# Mutating a minibinder against a pyridoxamine 5'-phosphate oxidase family protein

The target was a pyridoxamine 5'-phosphate oxidase family protein from Fibrobacter sp.

Target sequence: MTRHQVFALIEEMIDETSAAVLVTVDKEKLPHVRWVTPGCIGERQGAIFMVSGSQSAKVEQIRANPSAEMLFQTKTLDKILHVSGRINLLFNPSIRAETLECIGRNLHVFWKITPPESELVVLEFIISGAMLYVPQSGLRETVKFEAES

Starting minibinder: SDAEADAGLTPEDKAALRREARRLIRRLQRRDEDGRRFGRILRSLLREGVSPRIIVRALRRLLQ

Computed backbone of the complex, before any changes:
Amino acid sequence: MTRHQVFALIEEMIDETSAAVLVTVDKEKLPHVRWVTPGCIGERQGAIFMVSGSQSAKVEQIRANPSAEMLFQTKTLDKILHVSGRINLLFNPSIRAETLECIGRNLHVFWKITPPESELVVLEFIISGAMLYVPQSGLRETVKFEAES
Amino acid sequence: SDAEADAGLTPEDKAALRREARRLIRRLQRRDEDGRRFGRILRSLLREGVSPRIIVRALRRLLQ
């Protein structure tokens, strides 16, 4: 599986389910998990974009430790994709507009759980590796991406 | 980038896009509560100097 194939599969899974699982690690090395609304920005290939309230626990965790994992799946669970990588916190107003452009239609639940006064920050998840799991066949295919500096 | 997004725009073009952005924000805010949340954020981004072309593009996607 190539890098392009991983991103194509992620886009397919996002189109189908509009959600993914994000795992962060806090400063005491304890894991935390929640659902997020992911998206792809066409001109910014190589990353998955999300928004969060700037004062959220996940943002504090990412500041302390940018390592993270995401889980994507198809609706029927016939394909499951584990990805590992690191998250950049982006504060640039233009990237907030671009991110809202790509994920905004899927933010209905996000708005219900996010206080109206919250300032938003963009999470840029840079993938370092992926593992495709196909439960019916037991296939597990791992891909490691080259490190980007 | 904002500079790249604004390439080829005259000051008159930017002014027209800002007027269009404000019109689309009002339309979005009339739709529902999600639209009011989006409208407040996009209006703030426009005031912070985000390219009006980027803002209009986002608004059009949200209004589809």

All structures and changes in binding described here were computed, and none has been checked by experiment.

## The amino-terminal region and helix 3

The first mutant, Asp6→Asn, left predicted binding essentially unchanged. This position in binder helix 1 made no lasting contact with the target as either an acid or an amide, so its charge apparently mattered little. The starting design remained the parent.

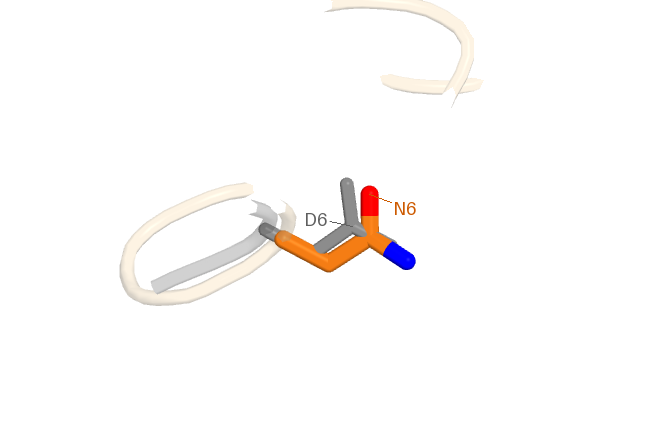
Asp6→Asn, with no target residue near enough to draw; close-ups show the old side chain in gray, the new in orange and target residues in blue. Dashes in these pictures mark polar contacts in a single prediction; the description keeps to bonds found in a majority of the models.

Asp2→Arg + Leu42→Asp caused a large predicted loss, and the mutant could not be placed reliably on the target. In the parent, Asp2 hydrogen-bonded to target Ser94, while Leu42 in helix 3 grazed target Leu100. A carboxylate beside that hydrophobic residue could be costly to strip of water, but the two mutations were not tested separately.

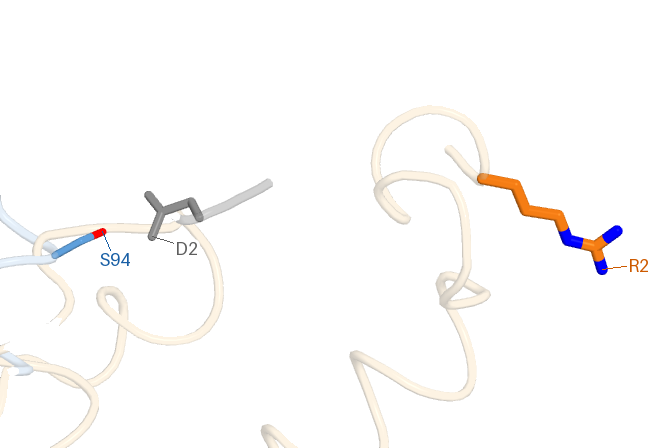
Asp2→Arg near target Ser94, with the mutant laid onto the parent's pose.

With Asp34→Thr + Leu45→Val, both in helix 3, predicted binding was weaker. Thr34 still lay against target Trp111 but lacked the aspartate's hydrogen bond to target His108. Leu45 had covered target Pro93, Arg96 and Ala97, whereas the shorter valine reached only Pro93. Binder Ile41 and Leu42 picked up nearby contacts, apparently too little to compensate.

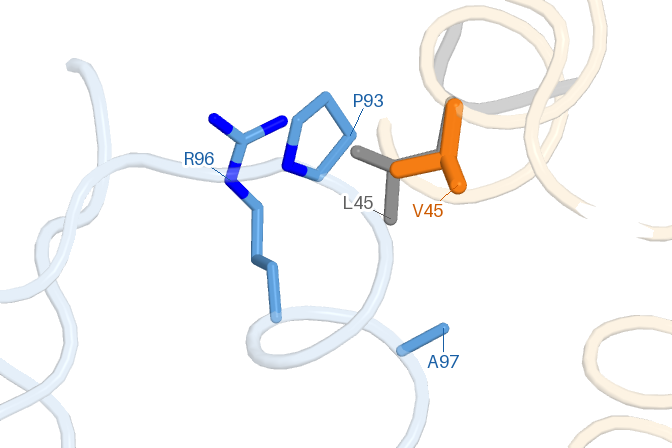
Leu45→Val with target Pro93, Arg96 and Ala97.

## Helix 4 and the surrounding helices

Arg61→His made predicted binding far weaker and left no dependable model of the complex. From helix 4, the arginine had rested against target Glu101 and formed a salt bridge with it, despite the like charge of target Arg105 nearby. Histidine is shorter and mostly neutral, so it probably could not supply the same reach or attraction.

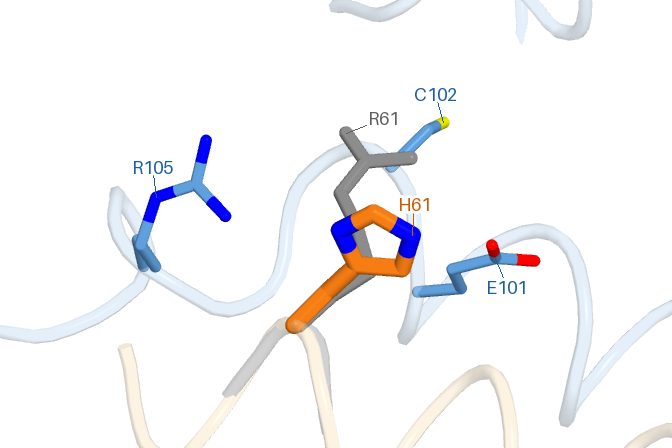
Arg61→His laid onto the parent's pose, beside target Glu101, Cys102 and Arg105.

Glu4→Arg produced no appreciable predicted change. Neither side chain engaged the target consistently, which suggests why this helix 1 position tolerated a full charge reversal.

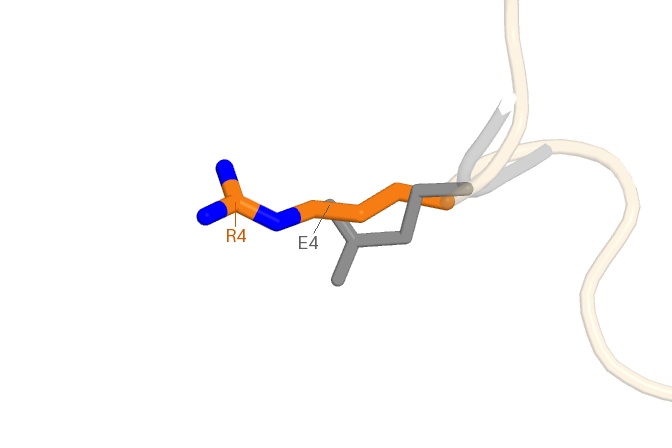
Glu4→Arg, with no target residue close enough to show.

Ala58→Ser brought a large predicted loss, with the binding pose becoming uncertain. The alanine's methyl group in helix 4 had sat against target Glu101. Serine adds only a hydroxyl, but a snug site may offer a polar group neither room nor a partner, and serine also favors helices less than alanine does.

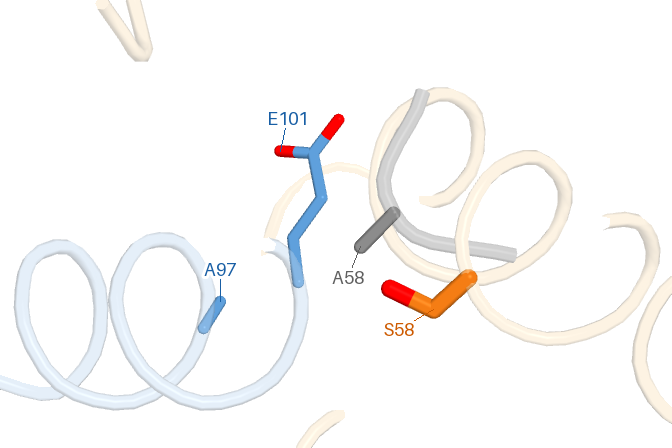
Ala58→Ser with target Ala97 and Glu101.

Predicted binding was also much weaker for Asp13→Glu + Leu45→Pro. Position 13, in helix 2, stayed clear of the target. Like valine before it, Pro45 kept target Pro93 but gave up Arg96 and Ala97, and binder Ile41 and Leu42 again made new contacts. Binder Glu48 also lost its packing on Pro93. Proline lacks the amide hydrogen that a helix uses, making it the likelier cause. The starting design was still the parent.

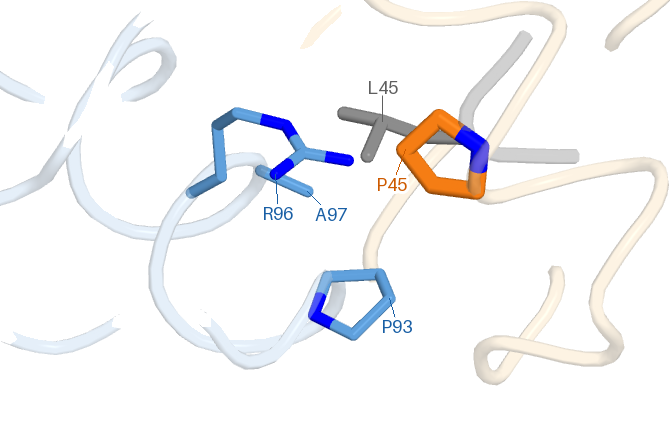
Leu45→Pro with target Pro93, Arg96 and Ala97.

## Around target Pro93 and Ala97

Val50→Ala + Ile55→Val gave a predicted gain and became the new parent. In the loop between helices 3 and 4, Val50 had touched target Pro93 and Ser94, and alanine retained only Pro93. Position 55 in helix 4 merely brushed target Ala97 before and after.

Elsewhere, the backbone of binder Ser51 gained a hydrogen bond to Ser94, and binder Arg57 gained a salt bridge to target Glu98. Hydrogen bonds from binder Asp34 to target His108 and from binder Arg37 to the target Pro115 backbone disappeared. The smaller side chains may have let the loop settle closer, though neither mutation can be credited alone.

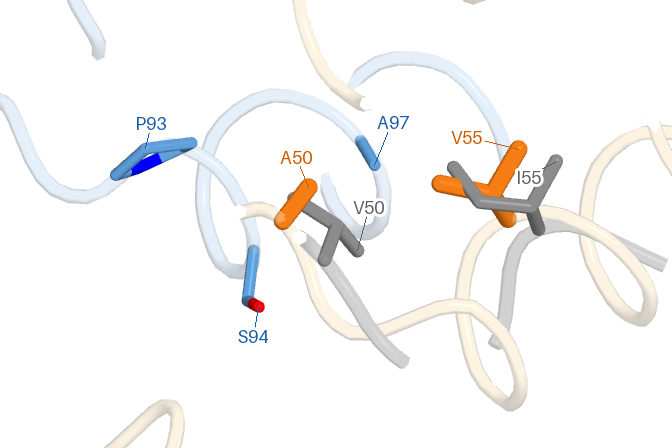
Val50→Ala + Ile55→Val with target Pro93, Ser94 and Ala97.

Introducing Ile54→Trp into this parent weakened predicted binding sharply. The isoleucine in helix 4 had lain across target Ala97 and Glu98, but tryptophan contacted only Glu98. Salt bridges from binder Arg57 to Glu98 and from binder Arg61 to target Glu101 were lost too, suggesting that the bulky ring disturbed the seating of the helix.

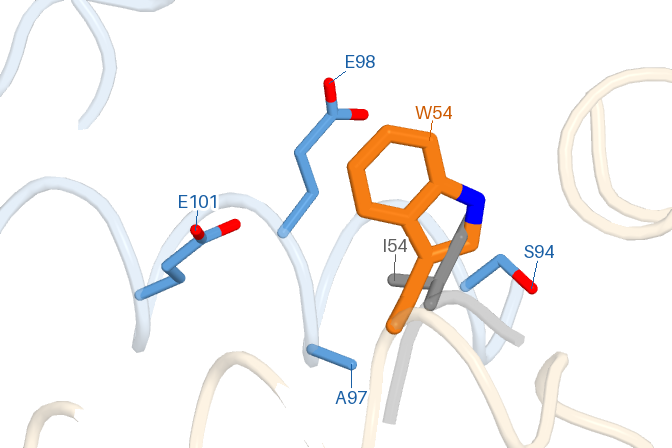
Ile54→Trp among target Ser94, Ala97, Glu98 and Glu101.

Asp2→Tyr + Glu48→Ile was predicted to bind about as well as the parent, which was kept. Tyrosine packed against target Asn92 and Ser94 where aspartate had made hydrogen bonds. At the end of helix 3, Ile48 stayed on target Pro93, giving up a salt bridge to target Arg96 but also removing a like charge near target Glu119. These changes may have balanced out. Binder Arg61 lost its salt bridge to target Glu101 as well, so that bridge alone may not explain the arginine's value.

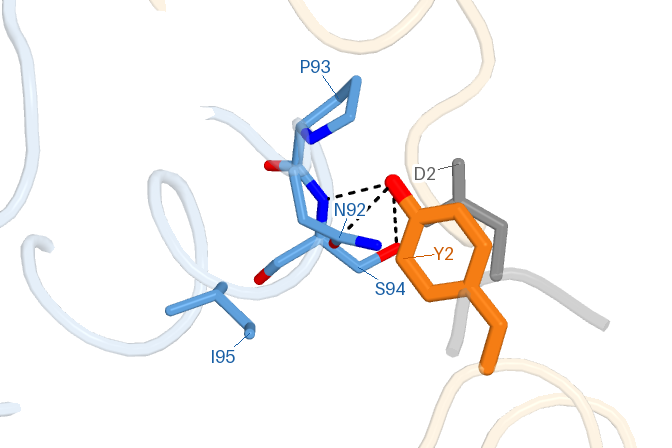
Asp2→Tyr beside target Asn92, Pro93, Ser94 and Ile95.

A large predicted loss followed Ile41→Phe. The isoleucine in helix 3 had nestled against target Trp111 and Leu120. Phenylalanine kept Leu120 and reached target Leu100, but no longer met Trp111. Both side chains are hydrophobic, so shape probably mattered, with a flat ring fitting less well than a branched chain.

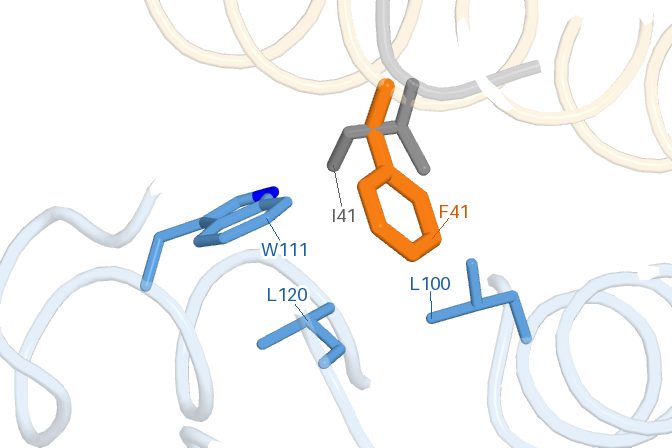
Ile41→Phe with target Leu100, Trp111 and Leu120.

For Ala50→Phe + Ala58→Asn, predicted binding fell steeply and no convincing pose emerged. The alanines had rested on target Pro93 and Glu101, respectively. Crowding at either site could explain this, consistent with the earlier results for position 50 and for Ser58, but their shares could not be separated.

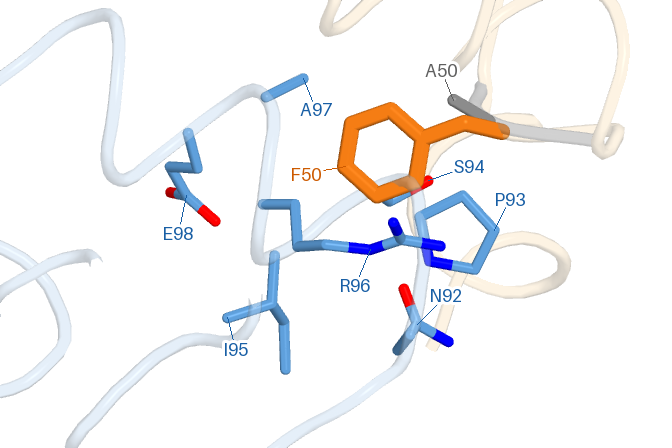
Ala50→Phe laid onto the parent's pose, near target Asn92 through Glu98.

## Helices 2 and 3 and the Trp111 side of the target

Arg27→Glu strengthened predicted binding and was carried forward. Neither residue at this helix 2 position made a steady target contact, yet the hydrogen bonds from binder Asp34 to target His108 and from binder Arg37 to the target Pro115 backbone returned. Reversing a charge in this arginine-rich binder may have eased internal repulsion, but the contacts do not reveal how the effect arose.

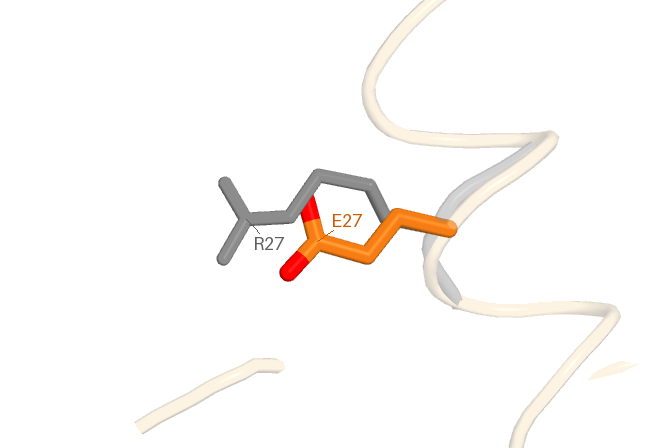
Arg27→Glu, with no target residue within drawing distance.

Phe38→Lys + Glu48→Met resulted in a predicted loss. In helix 3, Phe38 had packed against target Gly104, Leu107 and Trp111. Lysine kept Trp111 and hydrogen-bonded to the Gly104 backbone, while Met48 stayed on target Pro93 without the salt bridge to target Arg96. Binder Leu42 gained contact with target Leu100, but binder Arg37 lost its bond to target Pro115, and binder Arg61 lay near the like charge of target Arg105. Since Glu48 had been replaced before without a net cost, the lysine's charge near Arg105 was a plausible, unproven cause.

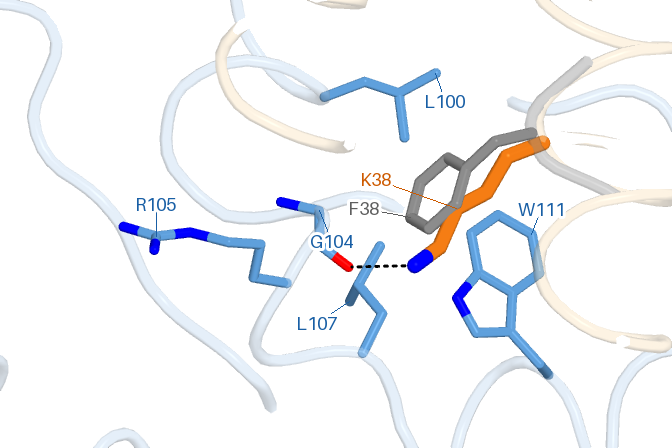
Phe38→Lys with target Leu100, Gly104, Arg105, Leu107 and Trp111.

With Phe38→Asn, predicted binding was stronger, and this mutant became the parent. Asparagine gave up target Leu107, but it packed against target Gly104 and Trp111 and hydrogen-bonded to the Gly104 backbone. Binder Ile41 and Leu42 now met target Leu100, and binder Arg40 reached target Pro116. Lysine had also bonded to Gly104, so the advantage probably came from doing so with a compact, uncharged side chain that let helix 3 fit more closely.

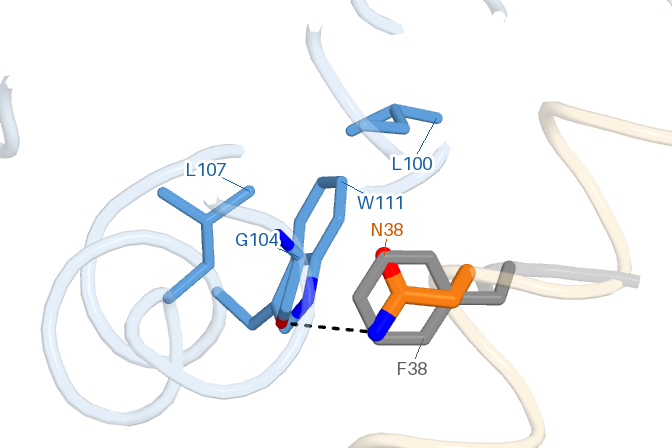
Phe38→Asn with target Leu100, Gly104, Leu107 and Trp111.

## Helix 4 beside target Gly104 and Arg105

Gln64→Glu made no real difference to predicted binding and was not adopted. A negative charge might have attracted target Arg105, but both side chains only skimmed it from the binder's tail, which was probably too loose a contact to matter.

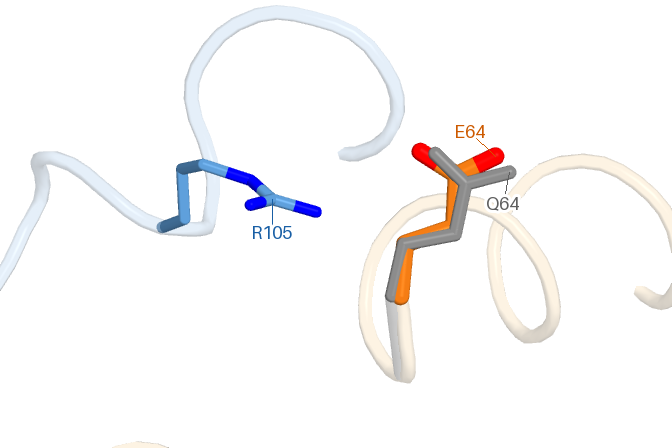
Gln64→Glu near target Arg105.

Leu62→Ala led to a predicted loss. The leucine in helix 4 had covered target Gly104 and Arg105, whereas alanine scarcely reached Arg105. Binder Asn38 also lost its hydrogen bond to Gly104 and its packing on Gly104 and target Trp111. Leu62 therefore appeared both to touch the target and to support its neighbor in helix 3.

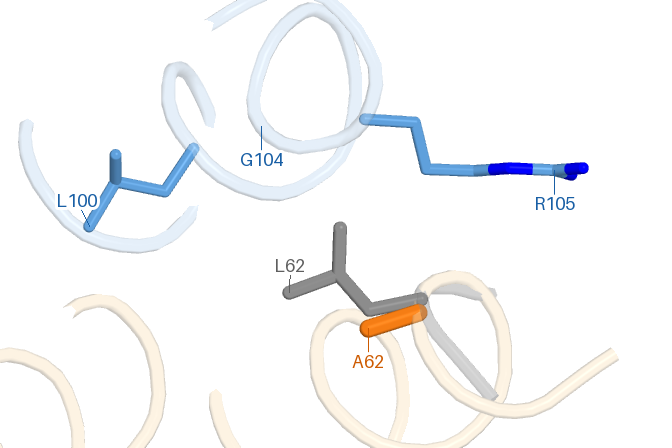
Leu62→Ala with target Leu100, Gly104 and Arg105.

## What the target wants from a binder

The best design carried Arg27→Glu + Phe38→Asn + Val50→Ala + Ile55→Val. Its predicted binding was far stronger than that of the starting design, and its interface was modeled with confidence.

Final minibinder: SDAEADAGLTPEDKAALRREARRLIRELQRRDEDGRRNGRILRSLLREGASPRIVVRALRRLLQ

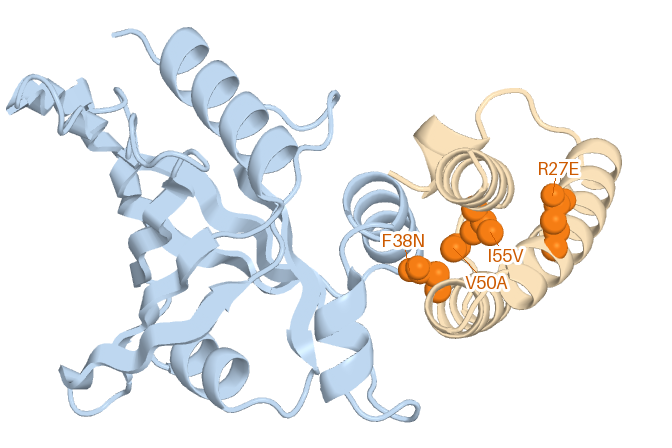
The final complex, with the target in pale blue, the binder in pale orange and the mutated side chains as orange spheres.

The predictions favored an aliphatic core on helices 3 and 4. Binder Ile41, Leu42, Leu45 and Ile54 covered the target surface formed by Pro93, Ala97, Leu100, Trp111 and Leu120, while binder Leu62 lay over target Gly104 and Arg105. Small residues suited binder positions 50 and 58, and a compact, neutral hydrogen-bond donor suited position 38.

Around that core, the models favored binder Arg57 and Arg61 along the acidic patch of target Glu98 and Glu101. Binder Asp34 bonded to target His108, and binder Arg37 to the backbone of target Trp111, Thr114 and Pro115. Binder positions 2, 4, 6, 48 and 64 tolerated some substitution, and glutamate was preferred to arginine at position 27.

The predictions argued against aromatic rings at binder positions 41 and 54, a larger or polar residue at 58, histidine at 61 and a shortened side chain at 62. Judging only from paired mutations, they also discouraged an acid at 42, valine or proline at 45, lysine at 38 and a bulky residue at 50.